# Reading a lysine-rimmed, greasy patch on KdsC: which side chains suit it?

The target is 3-deoxy-D-manno-octulosonate 8-phosphate phosphatase (KdsC), a bacterial enzyme that helps make a sugar of the outer-membrane lipopolysaccharide. The binder is a 64-residue minibinder. All structures and binding effects below come from computed models; none has been measured.

Target sequence: MSNYKVKLSKIKAFAFDVDGVFTDSTVIVTESGDLLRSHNAKDGYAVRMAILNNFPVAIITGGTSESIIKRFAPLGVEDIYLKSHKKMPDFMKFCSKHNLKPEEVLFMGDDIPDIGILKNCGLATCPADAVNEVKEVSEYVSLFNGGRGCVRDVIEQTLKIQGKWSANPEAYSG

Starting binder sequence: RDDRERYRNLSPEEREEYLEIYPAMRRVAYRLHENGEIDREDLEELLEYLYRRARRYGLVDDRR

In silico complex, binder last:
Amino acid sequence: MSNYKVKLSKIKAFAFDVDGVFTDSTVIVTESGDLLRSHNAKDGYAVRMAILNNFPVAIITGGTSESIIKRFAPLGVEDIYLKSHKKMPDFMKFCSKHNLKPEEVLFMGDDIPDIGILKNCGLATCPADAVNEVKEVSEYVSLFNGGRGCVRDVIEQTLKIQGKWSANPEAYSG
Amino acid sequence: RDDRERYRNLSPEEREEYLEIYPAMRRVAYRLHENGEIDREDLEELLEYLYRRARRYGLVDDRR
Repeated sequence: MSNYKVKLSKIKAFAFDVDGVFTDSTVIVTESGDLLRSHNAKDGYAVRMAILNNFPVAIITGGTSESIIKRFAPLGVEDIYLKSHKKMPDFMKFCSKHNLKPEEVLFMGDDIPDIGILKNCGLATCPADAVNEVKEVSEYVSLFNGGRGCVRDVIEQTLKIQGKWSANPEAYSG
Repeated sequence: RDDRERYRNLSPEEREEYLEIYPAMRRVAYRLHENGEIDREDLEELLEYLYRRARRYGLVDDRR
């Protein structure tokens, strides 16, 4: 019996960092100063499935690139917090906007700036390669590294436990 | 009468949910400040954000 799976049945929303969660923490810096990131298509599918099942999804990142908006807005993500140097206020605004208690939100983070939310959310999660301090406060550590499917891992498990994960033909096709 | 019309399209369920959420979120905000996780400016901004939402659901009076 897994205690975290009982909590998955009560989750009503998701919130995620970007770097080290949707990505493997690498950023390509171009000569013009653009910051390029590589995203995992399997994670995008899972985010789209969450949105289609009426789970709000927040992106809370210290990153500043407009490409983050261009990645997540087409998936239906409305709650994108860029330049979030202190992530907790943005997390609380997300909860308030959607009439959520913090304990109803699954959060995944990978590094020290994420610890505040991890200690105050409904289910604290992290990728397999998260820093040790994050693993110590996480209730579930994914078997997948950042950028390698850890986001889909937690969304898919949540939706399956709630009976909302299906081979939906109207899922993300892009 | 106008106040009642202003709230006519609000879901009674959404209003009832926020009635429990608003005090809980205020307690979390104060705790975060006491623990040093947010500073006073962040606390005041968050409390104002929570108040504005409570006002829209008719849970608090207008402030002057």

The site poses a mixed chemical problem. Target residues M88, P89, M92 and P102 offer greasy surface, which favors nonpolar partners. Around them stand the lysines K86, K93, K97 and K101, whose positive charges favor acids. Target S96, N99 and N120 add polar groups that can hydrogen-bond. A binder must satisfy all three kinds of surface at once, mostly from its helices 2 and 3 and the loop between them.

Each mutant below carries one or two edits to the incumbent, the best design so far. Try to guess each outcome before reading the prediction.

## Helix 3 and its loop, facing K86 and K93

What happens with E45L? In the starting design, the binder's E45 sits on helix 3, where it packs against target K93 and forms a salt bridge with it. The edit replaces an acid with a nonpolar side chain of similar size.

Prediction: the modelled interface deteriorates, and the incumbent stays. The model gives no trustworthy placement for L45, so its new contacts cannot be read. A likely reason is that leucine has no charge to pair with the lysine.

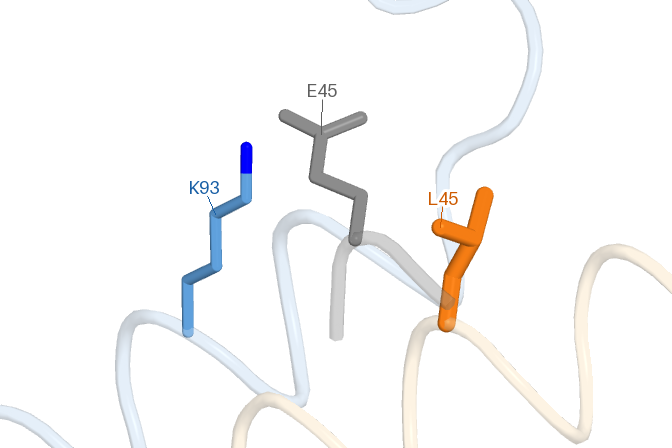
Close-up of E45L with target K93; the old side chain is gray, the new one orange and the target's residue blue. Dashes in these pictures mark polar contacts in a single prediction; the description keeps to bonds found in a majority of the models.

What does D39G/Y49F do? The binder's D39, in the loop before helix 3, forms a salt bridge with target K86. Its Y49, on helix 3, packs against target K93 and S96. One edit removes a charged side chain, and the other removes only a hydroxyl group.

Prediction: this mutant is disfavored by the calculation. Neither new residue is placed reliably. The loss of the acid near K86 may contribute, but the edits come together, so the result cannot be assigned to either one.

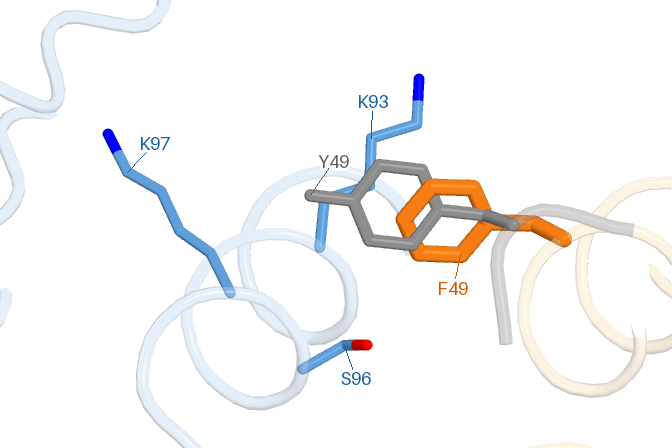
Close-up of Y49F with target K93, S96 and K97.

What about Y18Q/D42E? The binder's Y18, on helix 2, makes only marginal contact with target S96 and N99. Its D42, at the K86 end of helix 3, forms a salt bridge with target K86 and packs on P89. The first edit trades an aromatic ring for an amide; the second keeps the acid but lengthens it.

Prediction: predicted affinity is higher, and both edits are carried forward. Q18 now hydrogen-bonds to target N99, while E42 keeps the salt bridge with K86 and packs along that lysine. The binder also settles into a somewhat different pose: Y57 gains contacts with target K97 and N99, while D39 loses its salt bridge and R53 loses some hydrogen bonds. Q18's amide plausibly suits the polar N99, though the pair's gain cannot be divided between the edits.

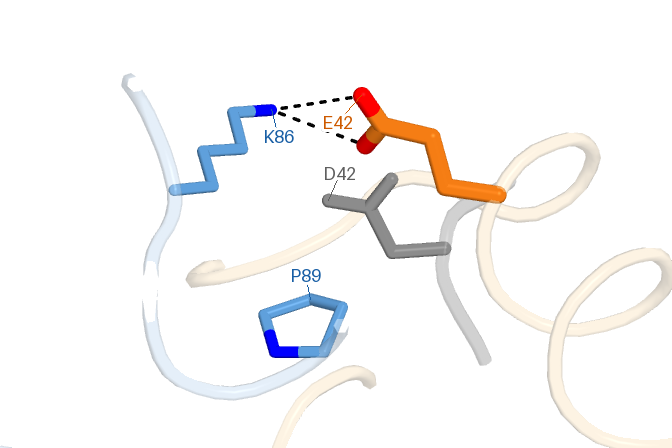
Close-up of D42E with target K86 and P89.

Can the same face of helix 3 take E42K/L46S? In the incumbent, the binder's E42 pairs with target K86, and its L46, one turn along, packs on target M92 and K93. One edit reverses a charge, and the other replaces a greasy side chain with a small polar one.

Prediction: the mutant is strongly disfavored, and the incumbent is kept. No dependable contacts can be read for K42 or S46. Lysine facing lysine should repel, which is a reasonable inference for part of the loss, but L46S changes at the same time and its share is unknown.

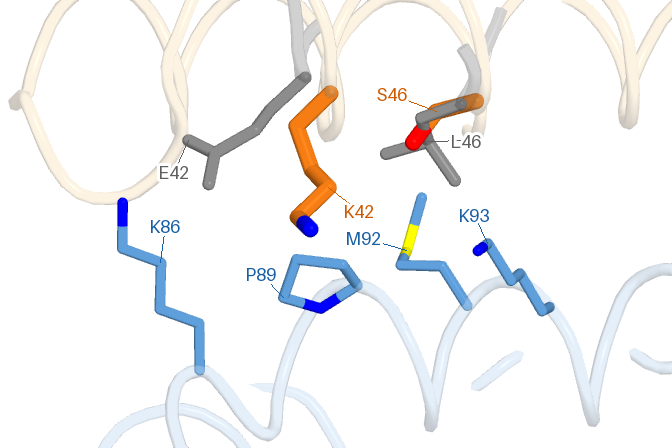
Close-up of L46S and E42K, with the mutant laid onto the earlier design's pose and target K86, P89, M92 and K93 drawn.

Does I38Y help? The binder's I38 sits in the loop between helices 2 and 3. In the incumbent it only grazes target K86 and P89, so a larger aromatic side chain might seem to have something to gain.

Prediction: the edit is predicted to be highly deleterious. The model finds no reliable position for Y38, so the contacts do not show why. Perhaps the bulkier side chain does not fit this loop, but that remains a guess.

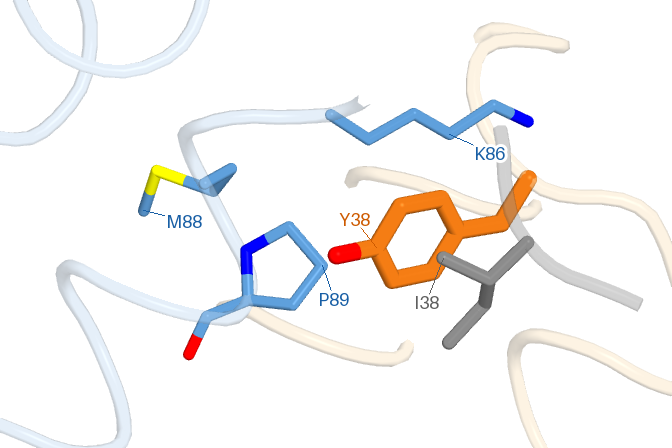
Close-up of I38Y with target K86, M88 and P89.

## The methionine patch and helix 2

What does L50F do? The binder's L50 lies on helix 3 and makes only slight contact with target M92 and S96. The edit exchanges a branched nonpolar side chain for a larger aromatic one.

Prediction: the modelled interface improves, and F50 joins the incumbent. F50 now packs firmly on target M92 and S96. Elsewhere, Q18 packs on target N99, L32 packs on M92 and E37 hydrogen-bonds to N120, while I21 loses contact with L100 and R53 loses its packing on S96. The likely reason is size: the ring covers more of the greasy methionine than leucine did.

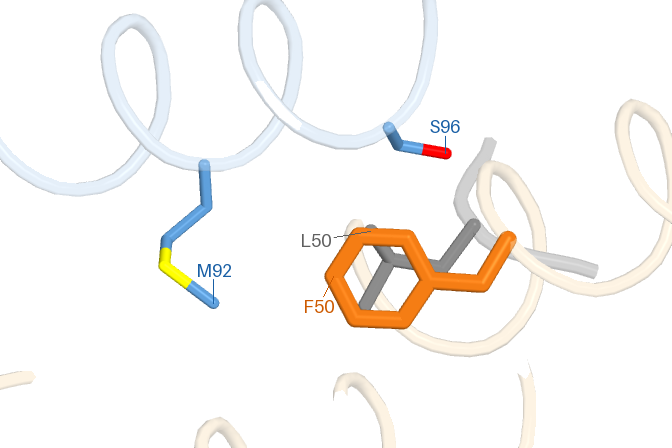
Close-up of L50F with target M92 and S96.

Would A24L add useful surface? The binder's A24 is on helix 2 and has no steady contact with the target. The edit puts a much larger nonpolar side chain there.

Prediction: the edit is about neutral, so the incumbent stays. L24 does reach target K101 and pack against it, and R53 regains contacts with S96. In exchange, M25 loses its packing on S96 and Y57 loses its packing on N99. A fair inference is that these gains and losses roughly cancel.

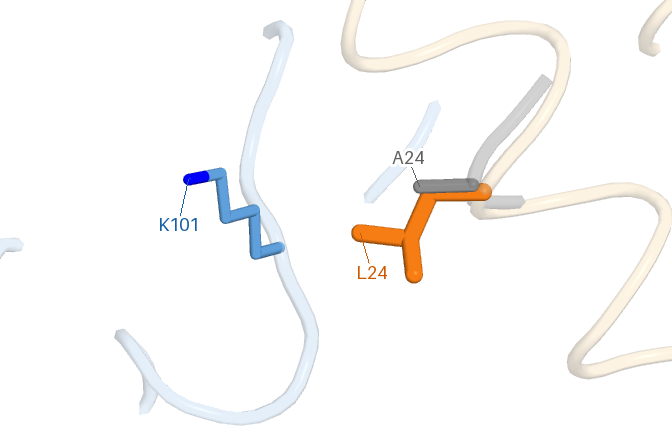
Close-up of A24L with target K101.

What about V28F? The binder's V28, in the middle of helix 2, packs on target M92. A phenylalanine here would be greasy as well, but considerably larger.

Prediction: predicted affinity is lower. Yet F28 touches more of the target than V28 did, reaching M92, P102 and N120. The contacts do not explain the drop; they show only that a longer contact list need not mean a better predicted interface.

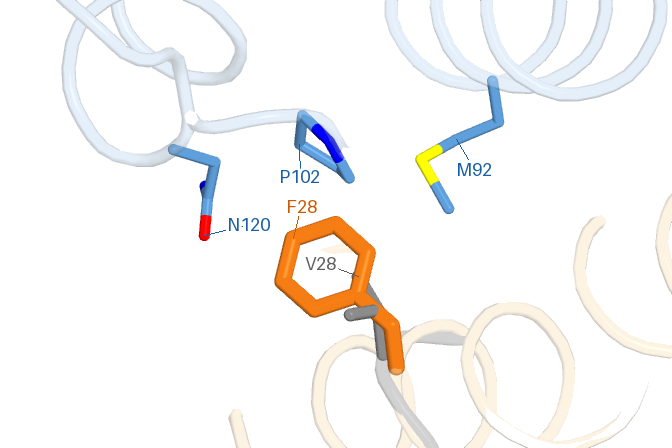
Close-up of V28F with target M92, P102 and N120.

Does the picture change with M25N/V28F? The binder's M25, just under one turn before V28, packs on target M92, C95, S96 and P102. V28 still packs on M92. This mutant repeats the larger ring and swaps a long greasy side chain for a short polar one.

Prediction: the calculation again disfavors the mutant, and the incumbent holds. F28 makes the same three contacts as before, while N25 only brushes M92, S96 and L100. R53 regains its packing on S96. The shorter N25 covers less greasy surface, which may add to the cost, but the pair does not separate its effect from that of F28.

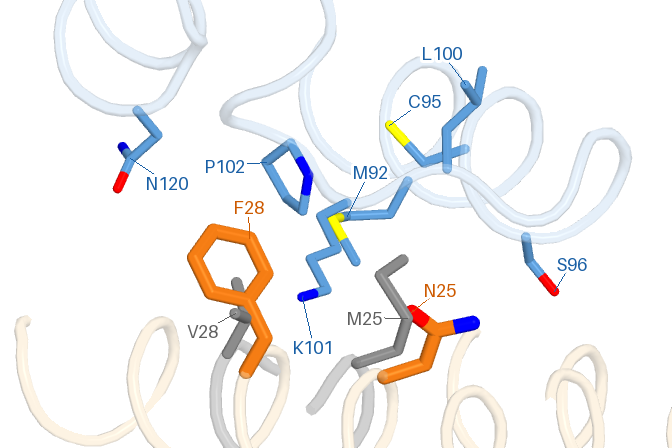
Close-up of M25N and V28F with target M92, C95, S96, L100, K101, P102 and N120.

How does M25H/L46D fare? M25 has the greasy contacts just described, and the binder's L46, on helix 3, packs on target P89, M92 and K93. Both edits bring polar groups to this patch, and the second brings a negative charge.

Prediction: the modelled interface deteriorates badly. Neither H25 nor D46 has a position that can be trusted. An acid set against P89 and M92 is a plausible cause, even with K93 nearby, but H25 may share the blame.

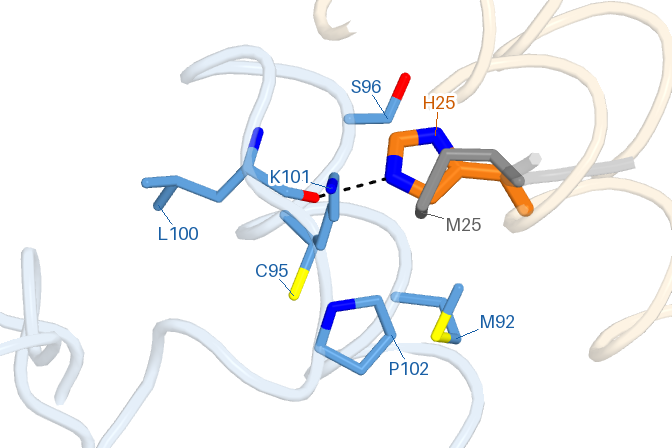
Close-up of M25H with target M92, C95, S96, L100, K101 and P102.

## From the N120 contact to the binder's outer edges

What does E37T change? The binder's E37 sits in the loop between helices 2 and 3 and hydrogen-bonds to target N120. Threonine is shorter and uncharged, though it still has a hydroxyl group.

Prediction: this edit is predicted to be deleterious, so E37 stays. T37 packs on target M88 instead, and the hydrogen bond to N120 is gone. V28 gains packing on P102 and R53 on S96, but neither rescues the mutant. The lost polar contact is the likeliest reason.

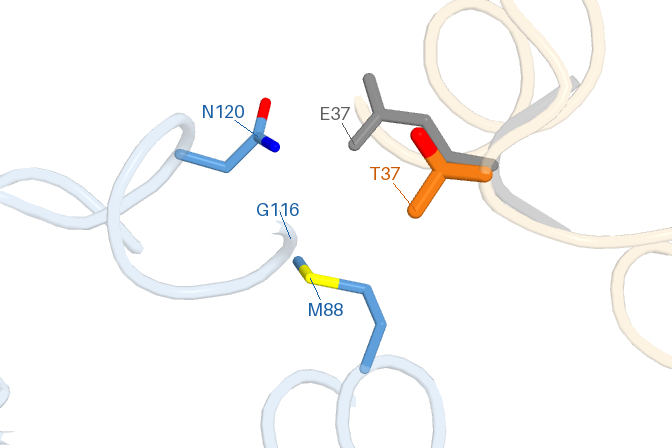
Close-up of E37T with target M88, G116 and N120.

Can E42Y/R53Q work? The binder's E42 holds its salt bridge with target K86 and packs on P89. Its R53, farther along helix 3, packs on target K97 and hydrogen-bonds to that residue's backbone. Both edits replace charged side chains with neutral ones.

Prediction: predicted affinity is much lower. Y42 still packs on P89 but has no salt bridge with K86; Q53 packs on S96 and K97 without the hydrogen bond. I21 and R56 gain contacts, while Q18, L32 and E37 each lose one. The missing negative charge beside K86 probably matters, although R53Q is not ruled out as a cause.

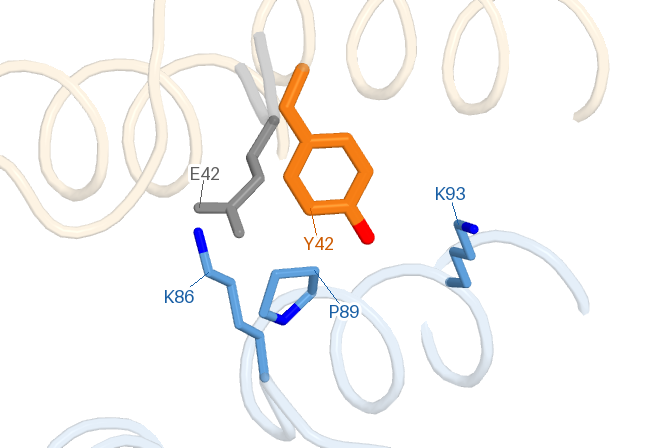
Close-up of E42Y with target K86, P89 and K93.

What of R6E/E20H? The binder's R6, on helix 1, lightly touches target K97, and its E20, on helix 2, lightly touches target K101. The first edit reverses a charge, and the second removes an acid near a lysine.

Prediction: the mutant is strongly disfavored by the calculation. Neither E6 nor H20 keeps a steady contact, though R53 picks up contacts with target S96. Such slight starting contacts do not account for so large a fall, and the two edits cannot be told apart.

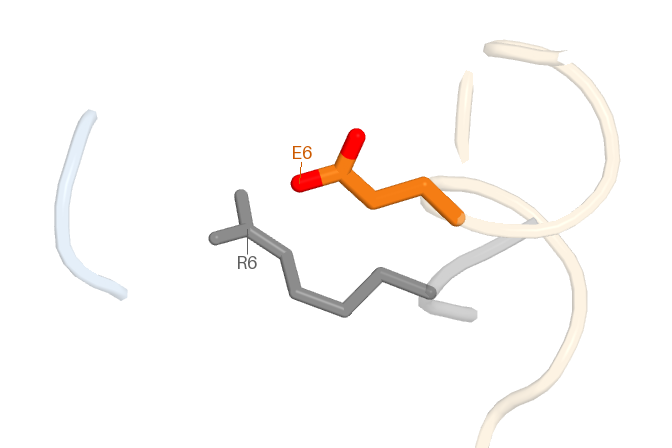
Close-up of R6E, with the old binder laid onto the new pose; no target residue is close enough to be drawn.

## Helix 2 against N99, L100 and K101

What happens with M25N/R64Q? M25 packs on target M92, C95, S96 and P102. R64 is the binder's last residue, in a loop, with no steady target contact. The mutant gives up greasy surface at one position and a positive charge at the other.

Prediction: the modelled interface improves, and N25 and Q64 both enter the incumbent. N25 keeps its packing on M92 and hydrogen-bonds to the backbone of target L100. Q64 still touches nothing steadily. Q18's backbone now hydrogen-bonds to N99, I21 reaches L100 and V28 reaches P102, while Y57 loses its packing on N99. The new hydrogen bond may offset N25's lost greasy contacts, but the gain belongs to the pair.

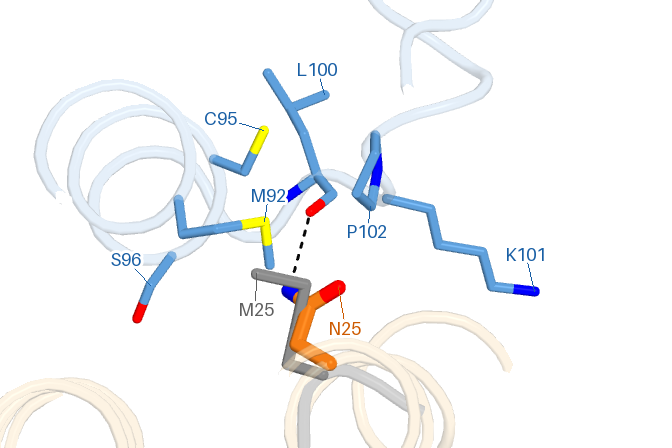
Close-up of M25N with target M92, C95, S96, L100, K101 and P102.

Does Q18R/I21L suit this edge? In the incumbent, the binder's Q18 hydrogen-bonds to target N99 through both its backbone and its side chain, and packs on it. I21, nearly one turn along helix 2, packs on target N99, L100 and K101. The edits add a positive charge and reshape a greasy side chain.

Prediction: predicted affinity falls. R18 still packs on N99 but makes neither hydrogen bond, and L21 no longer touches L100. N25 also loses its contacts with M92 and L100, and V28 loses P102. The lost polar contacts with N99 offer a plausible reason, shared to an unknown degree with I21L.

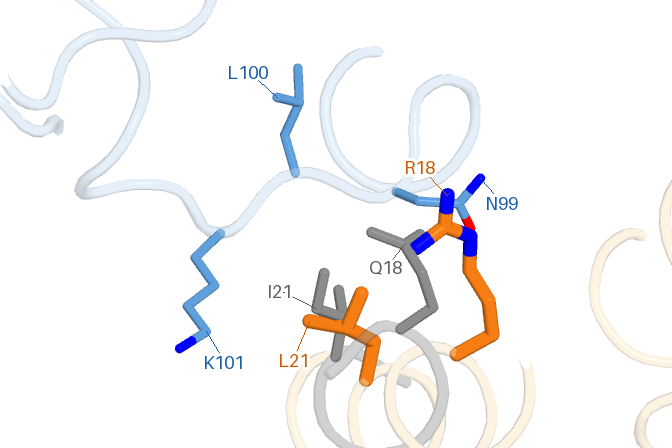
Close-up of I21L and Q18R with target N99, L100 and K101.

What about P23R/V28F? The binder's P23, on helix 2, has no steady contact with the target. V28 now packs on both M92 and P102. This is the larger ring again, in an incumbent that now carries N25.

Prediction: the pair is close to neutral, and the incumbent is retained. R23 still finds no steady contact, while F28 packs on M92, P102 and N120. Q18 loses its backbone hydrogen bond to N99, and I21 loses L100. The wider contact of F28 may be balanced by these losses, but P23R prevents a clean reading of V28F here.

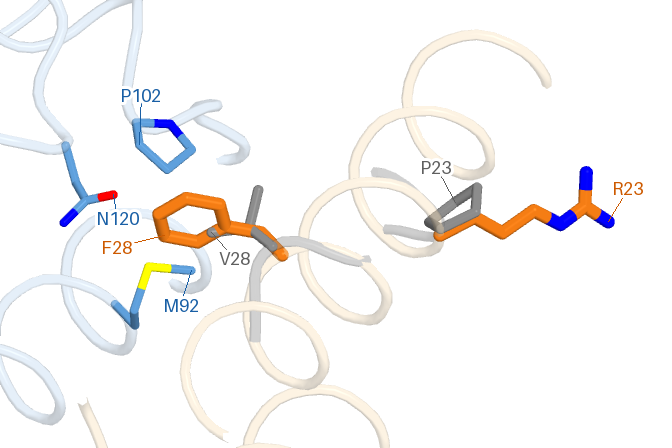
Close-up of V28F and P23R with target M92, P102 and N120.

Would I21F/D39E do better? The binder's I21 packs on target N99, L100 and K101, and its loop residue D39 again has a salt bridge with target K86. One edit enlarges a greasy side chain, and the other lengthens an acid.

Prediction: the mutant is predicted to be deleterious. F21 keeps all three contacts, but E39 merely grazes K86. N25 gains S96 yet loses M92 and its hydrogen bond to L100, and Q18 loses its backbone bond to N99. The weakened charge pairing at K86 is a likely contributor, though I21F may matter too.

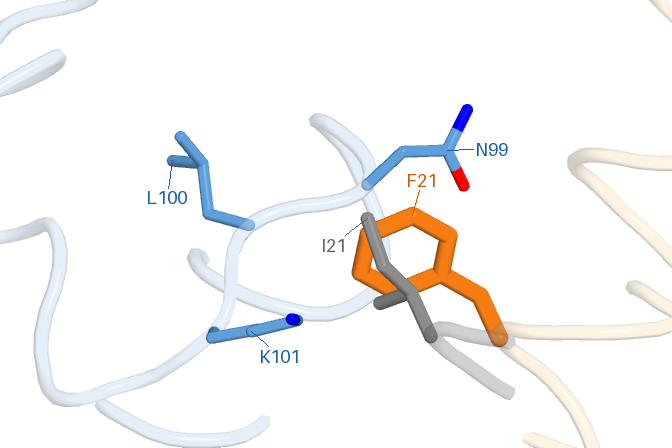
Close-up of I21F with target N99, L100 and K101.

## Back to K86 and the far end of helix 3

What does D39L/E42F do? In the incumbent, both of these binder acids form salt bridges with target K86, and E42 also packs on K86 and P89. Both edits put nonpolar side chains in their place.

Prediction: the modelled interface deteriorates severely. L39 has no steady contact, while F42 still packs on K86 and P89. Q18 loses its backbone hydrogen bond, and I38 loses its packing on P89. The simplest inference is that K86 is left without an acidic partner, since greasy contact alone does not compensate.

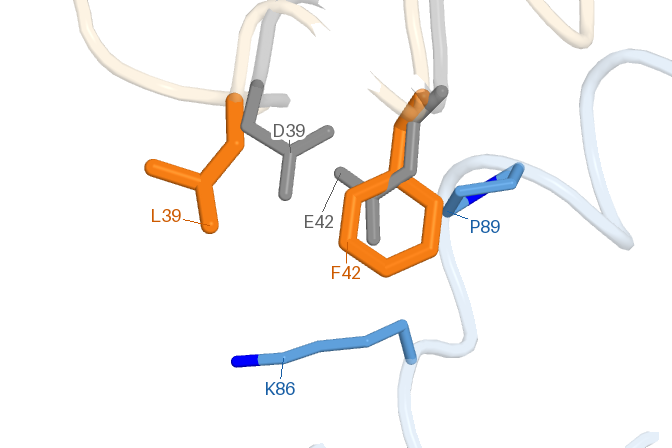
Close-up of E42F and D39L with target K86 and P89.

Is L59I a harmless change? The binder's L59 lies in the loop after helix 3 and only lightly touches target N99. Leucine and isoleucine have the same atoms, differently branched.

Prediction: the edit is strongly disfavored, and the incumbent remains. I59 has no steady target contact, Q18 loses its backbone hydrogen bond to N99, and I21 loses L100. These modest changes do not fully explain so large a drop.

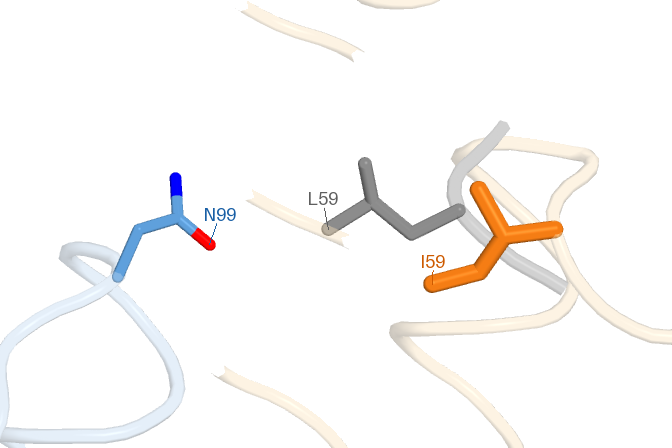
Close-up of L59I with target N99.

## The best design and what the site wants

The best design overall carries Y18Q, M25N, D42E, L50F and R64Q, and its predicted binding is far better than that of the starting design.

Final binder sequence: RDDRERYRNLSPEEREEQLEIYPANRRVAYRLHENGEIDREELEELLEYFYRRARRYGLVDDRQ

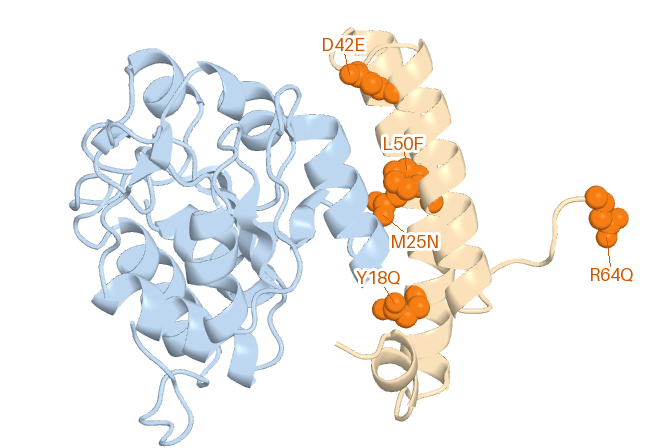
The whole final complex, with the target pale blue, the binder pale orange and the side chains that differ from the start shown as orange spheres.

The predictions favor acids beside target K86. In the final model, D39 and E42 both pair with it. Every mutant that replaces E42 with a lysine or an aromatic residue fares far worse, and all three changes tried at D39 accompany a loss. Each of these mutants carries a second edit, so the pattern is suggestive, not proof. E45 is supported by a single edit, though its pairing with K93 belongs to the starting model and is not among the final contacts.

Around target M88, P89 and M92, the predictions favor greasy side chains of the right size. L32, I38, L46 and F50 fill this role in the final model. L50F is a clear predicted gain on its own, but I38Y is a large loss, and V28F alone is unfavorable despite its extra contacts. Bigger is therefore not a general rule. Polar replacements at L46 appear only in mutants that do much worse, each with another edit.

Along target N99 and L100, polar groups that can hydrogen-bond look useful: Q18 contacts N99, and N25 contacts the backbone of L100. The case for N25 stays conditional, because M25N is favorable alongside R64Q but not alongside V28F. I21 supplies the greasy contact here, and neither leucine nor phenylalanine improves on it in the pairs tried. At target N120, the single edit E37T favors keeping the glutamate.

What the predictions advise against is removing acids near K86, putting polar groups in place of L46, and judging a design by its number of contacts. They also urge caution at positions that hardly touch the target, since L59I looks costly for reasons the contacts do not fully show.